User: The target is the endoribonuclease YbeY from Candidatus Kinetoplastibacterium: MNSNQKNNKTSIKLNFQYEDKNIFITEKLLRTWVKKSINISFLHCPYICNKISLNIRIVDEREIRELNRTFRKKDNGTNVITFEYGIENGCLSGDIIICFSIVKIEAIQQKKTFQDHAAHITIHGVLHALGFDHLNSEDAVKMESMEIEILNKFNIKNPYL

The starting design is a 64-residue minibinder: GQREAIVRVLRRPFTPHRARQLGPRPFRVFGIRVLILEDDYIRASYLVRTDDGVTFHEAKVYIR

Computed backbone of the complex, before any changes:
């Protein structure tokens, strides 16, 4: 009887790059959100990889507007940009670029705490880096269900209500 | 774009490419070539310049 799922730890390498002079969310808290996202997503959707390498880059509005303009030809701010590189040589990699000053403005507009909204946006970006999308209703439900489960571990209510 | 083949391959993680993460140093993205355009992401190839020179990248880029 094989009743246990193997909890073989995939090697996780996280790099945090603070390119905003203001520190909105500490690296320790970011690391907690990112690690939980990886662990829960792996329980439900195990990847064929033995290493995960993610860079989390915290940028100001100027830098994220420049990136958005470069890829979408839009001079708008956005809260997160995620680069999914996929799996190469057993390593899944990505970059998550987050603008917490925009996230703070959005939290006020949506009547959420900044920390709750920041957690959601970070988790959302991480899941995209891991290959989740929401192009159709099935994939959207799967990705949203994962976000809700991860947020619940931090006592953050379902943001989709 | 080359929508169907590339999208299906990304859900199968055996597509080799040399992705280089952006790193902590200043960088500039240029030479963007859109391969697939979807509602929630762009599959693109592009060049990245840093102090170490220019590297080639391909990624799914999600902009929320």
């Amino acid at each position: 009887m094989n009743s246990n799922q193997k909890n073989n730890k995939t090697s996780i390498k996280l790099n945090f790059q603070y390119e905003d002079k203001n520190i909105f969310i500490t690296e320790k808290l970011l690391r907690t959100w990112v690690k939980k996202s990886i662990n829960i997503s792996f329980l439900h959707c195990p990847y064929i990889c033995n290493k995960i390498s993610l860079n989390i880059r915290i940028v100001d509005e100027r830098e994220i507007r420049e990136l958005n303009r470069t890829f979408r030809k839009k001079d708008n701010g956005t809260n997160v940009i995620t680069f999914e590189y996929g799996i190469e040589n057993g390593c899944l990699s990505g970059d998550i670029i987050i603008c917490f000053s925009i996230v703070k403005i959005e939290a006020i507009q949506q009547k959420k705490t900044f920390q709750d909204h920041a957690a959601h946006i970070t988790i959302h970006g991480v899941l995209h880096a891991l290959g989740f999308d929401h192009l159709n209703s099935e994939d959207a439900v799967k990705m949203e269900s994962m976000e809700i489960e991860i947020l619940n571990k931090f006592n953050i209510k379902n943001p989709y209500l | 774009g080359q929508r169907e083949a590339i999208v299906r391959v990304l859900r199968r993680p055996f597509t080799p490419h040399r992705a280089r993460q952006l790193g902590p140093r200043p960088f500039r993205v240029f030479g963007i070539r859109v391969l697939i355009l979807e509602d929630d992401y762009i599959r693109a190839s592009y060049l990245v310049r840093t102090d170490d020179g220019v590297t080639f990248h391909e990624a799914k880029v999600y902009i929320r």

Where does it sit?

Reply: All structures and binding effects here are computed, not measured. The binder's C-terminal strand pairs with the target's strand at Val80, Thr82 and Glu84. Nonpolar binder side chains cover the target's Thr70, Phe71 and Phe83, while the binder's helix reaches the target's Tyr85 and Asp95.

User: Assess whether R20W with D40S damages predicted binding.

Reply: The binder's Arg20 grazes the target's Tyr85, and its Asp40 hydrogen-bonds to the target's His134 and rests against Leu135. Predicted binding suffers badly, so the parent sequence stays. The pose shifts, Trp20 finds no lasting partner, and Ser40 only brushes the target. Losing the aspartate's hydrogen bonds may matter, but the replacements aren't tested separately.

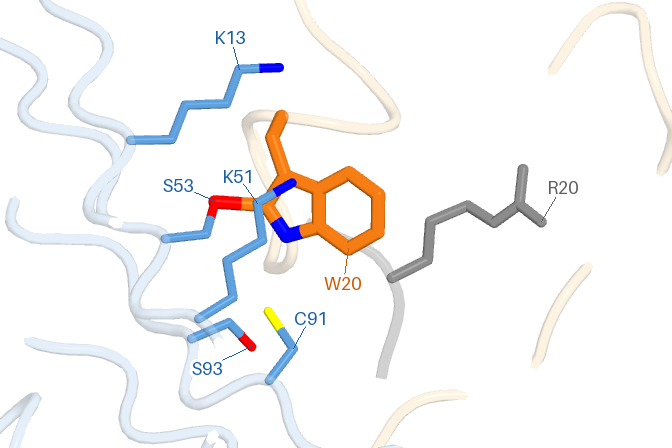
R20W near the target's Ser53, Cys91 and Ser93, with the old side chain gray, the new one orange and target residues blue. Throughout, dashed lines are the polar contacts of just the one model drawn; the text goes by what most predictions agree on, which may be fewer bonds.

User: Is V29D expected to increase affinity?

Reply: The binder's Val29 lies against the target's Thr70 and Phe71. No; a large decrease is expected, and the variant has no reliable placement. A carboxylate probably pays heavily to shed water beside a phenyl ring, and aspartate also suits strands poorly.

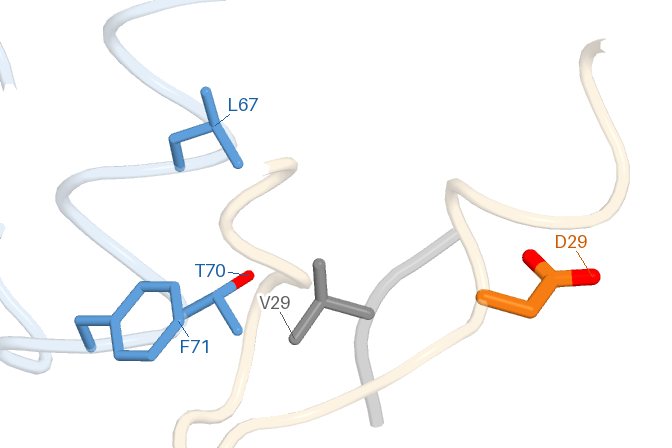
V29D with the target's Leu67, Thr70 and Phe71.

User: Weaker or stronger: the binder with Q21W and Y62Q?

Reply: The binder's Gln21 hydrogen-bonds to the target's Ser53 and Gly94. Its Tyr62 pairs backbones with the target's Thr82, leans on His128 and hydrogen-bonds to Glu84. Much weaker, by prediction. No dependable complex emerges, and either the added bulk at 21 or the missing ring at 62 could be responsible.

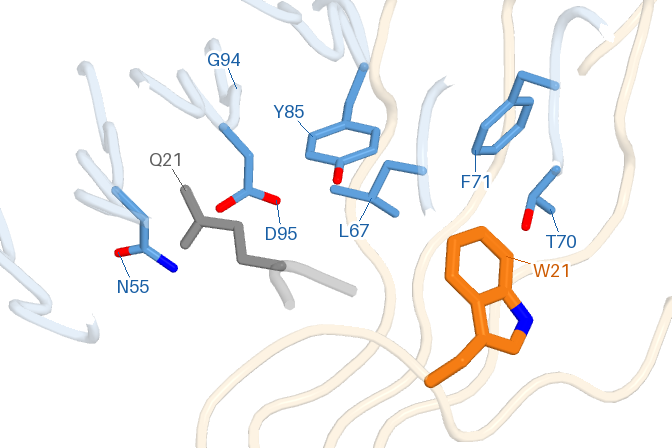
Q21W with the target's Asn55, Tyr85, Gly94 and Asp95.

User: Do R25Y and F27N damage predicted binding?

Reply: In a binder loop, Arg25 skims the target's Arg57, while Phe27 presses on Arg57 and Leu67. They do; predicted binding suffers. In a shifted pose, Tyr25 hydrogen-bonds to the target's Gln17 and Arg57, but Asn27 holds no steady contact. The new polar bonds may not repay the lost aromatic packing.

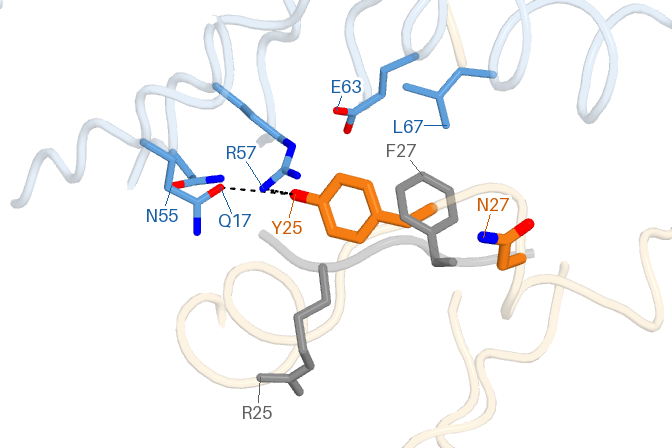
R25Y and F27N with the target's Gln17, Arg57 and Leu67.

User: Are R11N and P24H expected to raise affinity?

Reply: The binder's Arg11 has no regular partner on the target, and its Pro24 touches the target's Gln17. No; a decrease is expected. Neither new residue engages the target, and the binder's Gly23 loses its backbone hydrogen bond to the target's Arg57. Proline may have held that loop in shape, though asparagine could also weaken the helix.

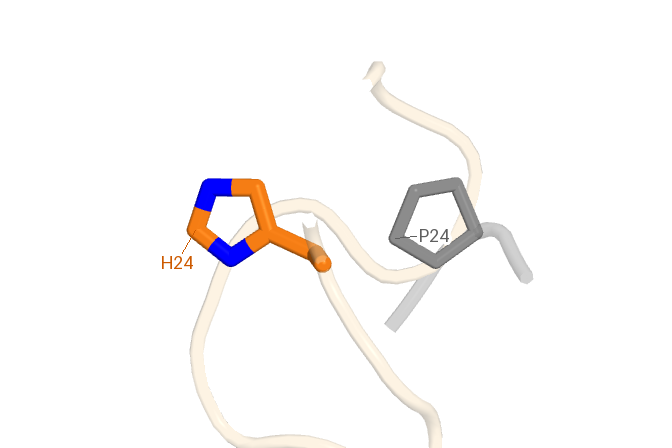
Close-up of P24H in the binder.

User: Weaker or stronger with Y62T alone?

Reply: The binder's Tyr62 is the strand residue contacting the target's Thr82, Glu84 and His128. Much weaker, as modelled, with no trustworthy pose. Threonine favors strands and keeps the same backbone groups, so the loss probably lies in tyrosine's broad ring and far-reaching hydroxyl.

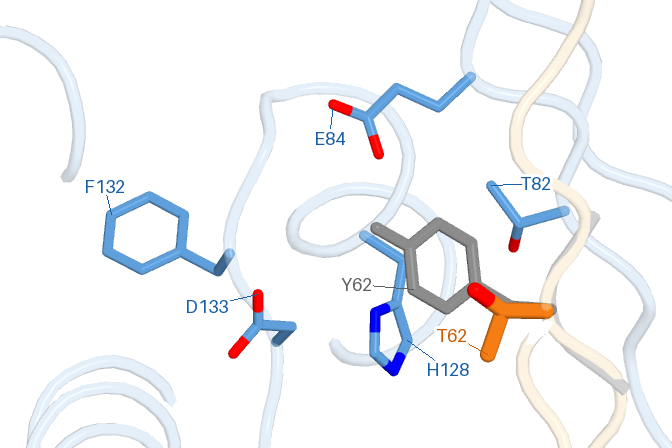
Y62T with the target's Thr82, Glu84 and His128.

User: Assess whether D39W with Y62D harms predicted binding.

Reply: The binder's Asp39 lightly touches the target's Arg72 and Leu135, and Tyr62 has the contacts just described. It does; predicted binding falls sharply, leaving the pose uncertain. Aspartate removes the ring and could repel the target's Glu84. That fits the other replacements at 62, although Trp39 may contribute.

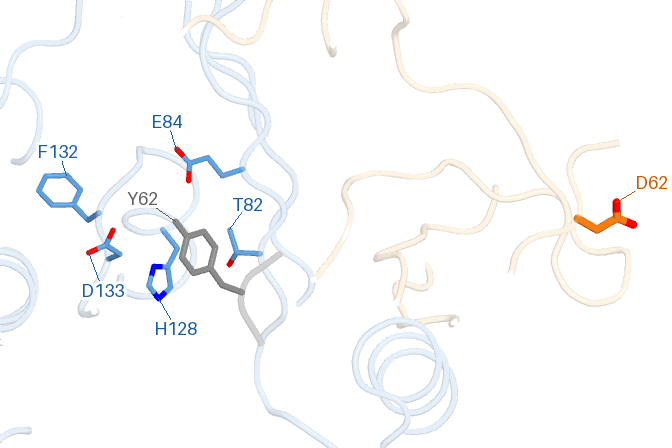
Y62D with the target's Thr82, Glu84, His128 and Asp133.

User: Should R11N with K60F increase affinity?

Reply: The binder's Arg11 makes no steady target contact, while its Lys60 forms both a backbone hydrogen bond and a salt bridge with the target's Glu84. No; a decrease is expected. The pose moves, and Phe60 keeps the backbone bond but cannot pair charges. A phenyl ring may be a poor neighbor for glutamate, but Asn11 could share the blame.

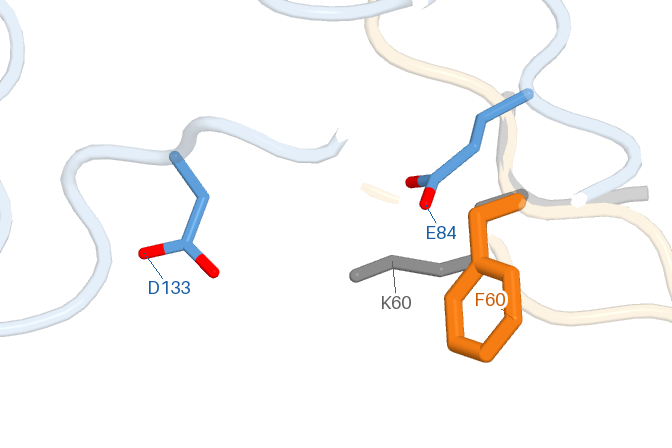
K60F with the target's Glu84 and Asp133.

User: Weaker or stronger: the binder with L35E?

Reply: Leu35, on the binder's second strand, has no stable contact with the target. Much stronger, by prediction, and this becomes the parent sequence. Glu35 makes no lasting contact either, but the pose shifts. The binder's Gln2 now hydrogen-bonds to the backbone of the target's Thr70 and Phe71, and its Ile6 settles on Phe71, while its Gln21 leaves the target's Ser53 and Asn55. The effect seems indirect, perhaps through how the binder folds; the contacts alone don't explain it.

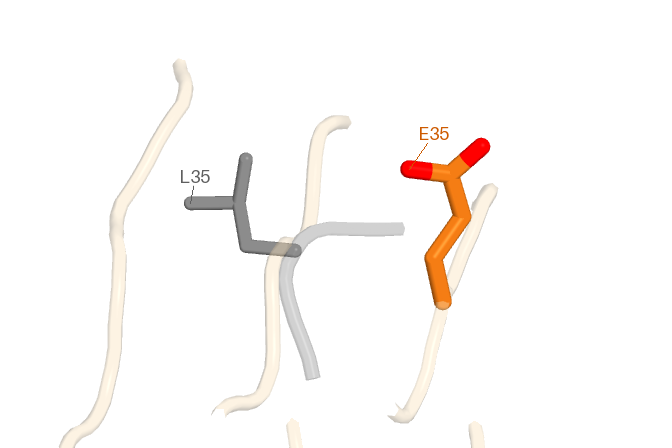
Close-up of L35E in the binder.

User: Do E38F and V61M damage the new parent's predicted binding?

Reply: The binder's Glu38 just reaches the target's Leu135, and its Val61 packs against the target's Phe71 and Phe83. They do, severely, and no convincing pose is predicted. Methionine is nonpolar too, but may be too long for the space a compact valine fills. Phe38's share is unknown.

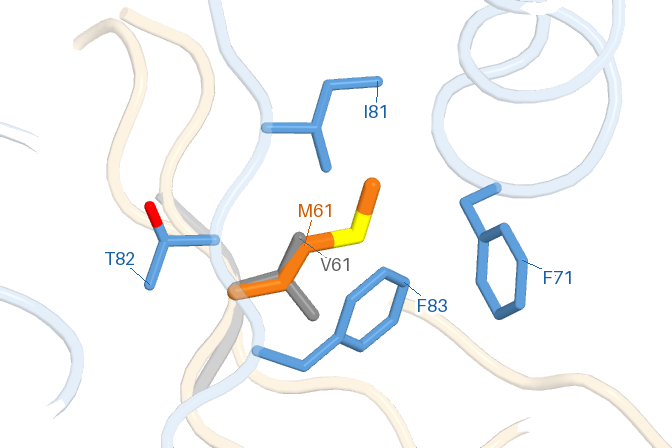
V61M with the target's Phe71, Ile81 and Phe83.

User: Is an affinity gain expected from Q2M with I42H?

Reply: The binder's Gln2 bonds to the target's backbone at Thr70 and Phe71, and its Ile42 rests on Phe71. No; a large drop is expected, with no well-defined complex. Methionine cannot donate those hydrogen bonds, and histidine puts a polar ring on a greasy patch. Either could explain the result.

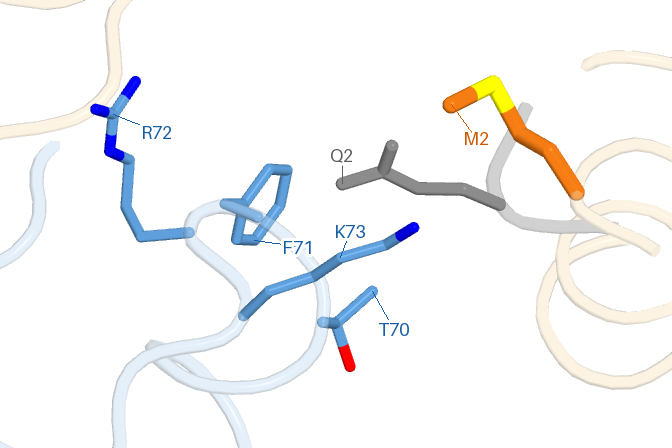
Q2M with the target's Thr70, Phe71, Arg72 and Lys73.

User: Weaker or stronger with E58I and K60Y?

Reply: The binder's Glu58 grazes the target's Tyr85. In this parent, Lys60 still packs and pairs backbones with the target's Glu84, but lacks the salt bridge. Much weaker, as modelled, and the placement is unreliable. This again suggests that a ring fits poorly at 60, though neither aromatic replacement is tested alone.

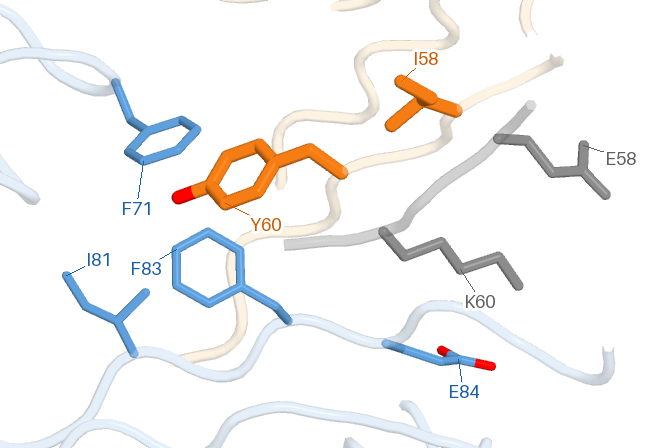
K60Y and E58I with the target's Phe71, Phe83 and Glu84.

User: Assess whether P13F with K60N damages predicted binding.

Reply: Pro13, in the binder's helix, has no consistent target contact, and Lys60 sits against the target's Glu84. It doesn't; predicted binding improves, and both replacements join L35E in the parent sequence. Phe13 nestles against the target's Leu67, Phe83 and Ile97, and Asn60 adds a side-chain hydrogen bond to Glu84. The binder's Leu10 gains the target's Phe71, and its Phe14 and His17 gain Tyr85, though its Arg12 loses a salt bridge to the target's Glu63. Filling a nonpolar patch, removing a helix-breaking proline and matching glutamate with an amide could all help; the credit can't be divided.

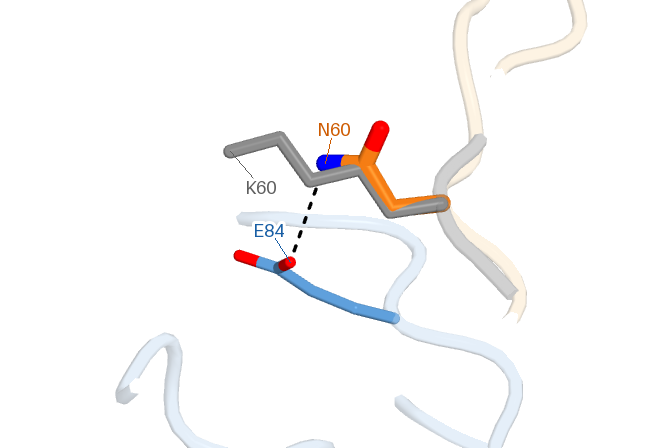
K60N with the target's Glu84.

User: Is V61N expected to increase affinity?

Reply: The binder's Val61 now packs on the target's Phe83. No; a steep decrease is expected, and no credible pose remains. Asparagine is near valine in size, but polar and less suited to a strand. Together with the methionine variant, this suggests that the position needs a compact hydrophobic side chain.

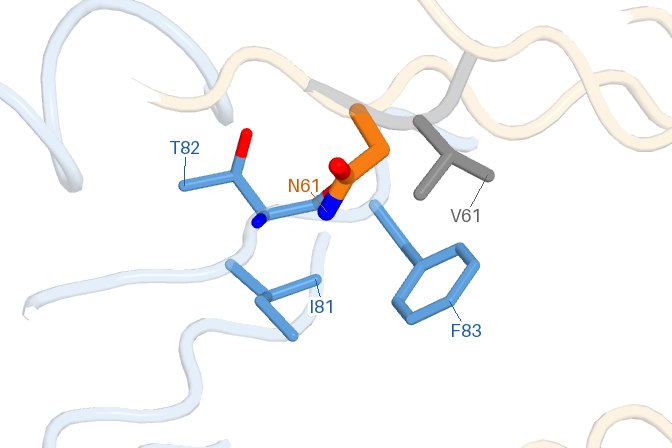
V61N with the target's Ile81, Thr82 and Phe83.

User: Weaker or stronger: the binder with Q2R and Q21M?

Reply: The binder's Gln2 keeps its bonds to the target's Thr70 and Phe71 and touches Lys73, while its Gln21 only brushes the target's Cys91 and Ser93. Neither; predicted binding is about the same, so the parent stays. Arg2 retains the bond to the target's Phe71 and lies along Arg72 and Lys73, and Met21 meets the target's Glu88 and Cys91. These look like even trades.

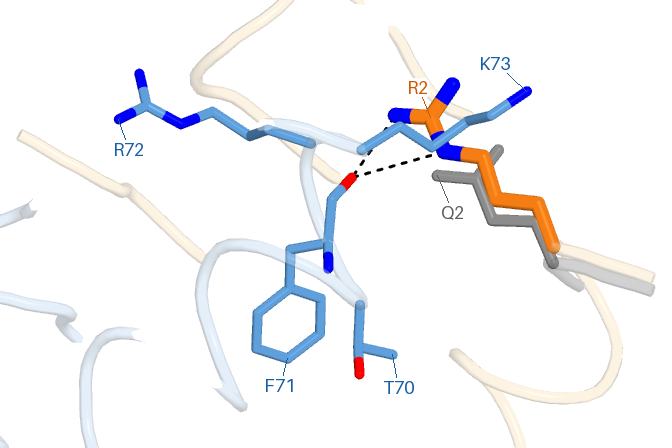
Q2R with the target's Thr70, Phe71, Arg72 and Lys73.

User: Does Q2R by itself damage predicted binding?

Reply: It replaces the same binder glutamine, bonded to the target's Thr70 and Phe71. It doesn't; predicted binding is stable, and the parent is kept. Arg2 still donates a hydrogen bond to the backbone of the target's Phe71, which may be enough despite the like charge of the target's Lys73 nearby.

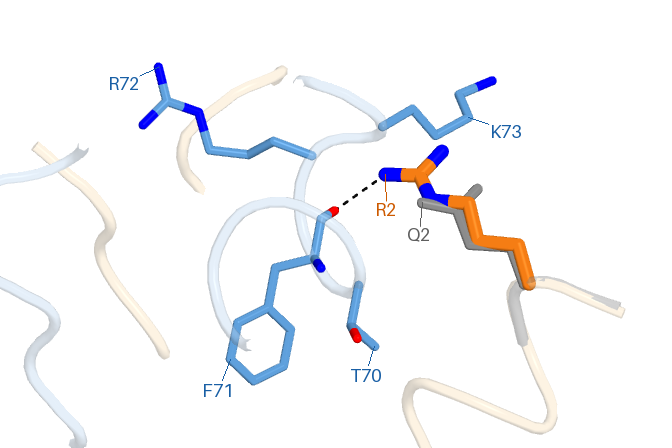
Q2R on its own, beside the target's Thr70, Phe71 and Lys73.

User: Is Q21M by itself expected to increase affinity?

Reply: The binder's Gln21 has only glancing contact with the target's Cys91 and Ser93. No; essentially no change is expected, and it isn't carried forward. Met21 packs on the target's Glu88, while the binder's His57 loses its hydrogen bond to that residue, so gain and loss may cancel.

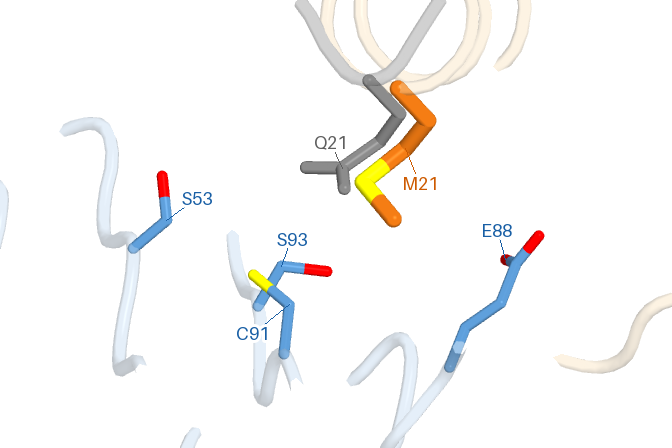
Q21M with the target's Ser53, Glu88, Cys91 and Ser93.

User: Which design comes out best, and what does this target want?

Reply: The best carries P13F, L35E and K60N, with a confidently modelled interface and far better predicted binding than the start: GQREAIVRVLRRFFTPHRARQLGPRPFRVFGIRVEILEDDYIRASYLVRTDDGVTFHEANVYIR

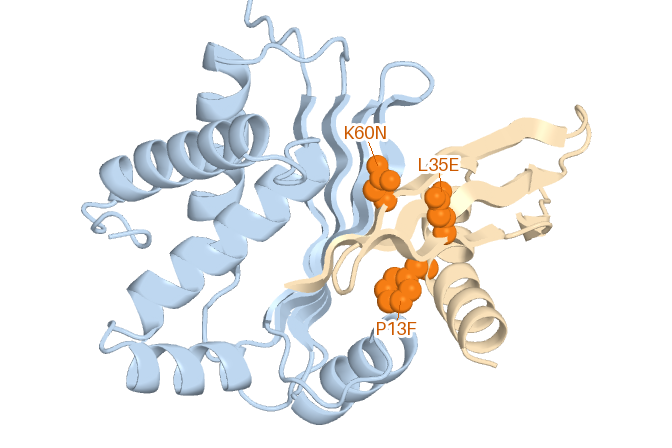
The final complex, with the target pale blue, the binder pale orange and the side chains that differ from the start as orange spheres.

The predictions favor a binder strand, positions 60 to 64, paired with the target's Val80, Thr82 and Glu84. The clearest side-chain preferences are a compact hydrophobic valine at 61, against the target's Phe83, and tyrosine at 62, reaching the target's His128 and Glu84. A small polar asparagine suits 60.

They also favor nonpolar cover for the target's Leu67, Phe71, Phe83, Tyr85 and Ile97, supplied by the binder's Ile6, Val9, Leu10, Phe13, Phe14, Ile42 and Ile63, though these aren't tested individually. Glutamate is preferred to leucine at binder position 35, despite making no steady target contact. Position 2 accepts either glutamine or arginine as a hydrogen-bond donor, and 21 tolerates methionine.

The predictions argue against aspartate at binder position 29, a polar residue at 61 and loss of the ring at 62. Less certainly, because these come with other replacements, they disfavor aromatics at 60, a longer side chain at 61 and histidine at 42.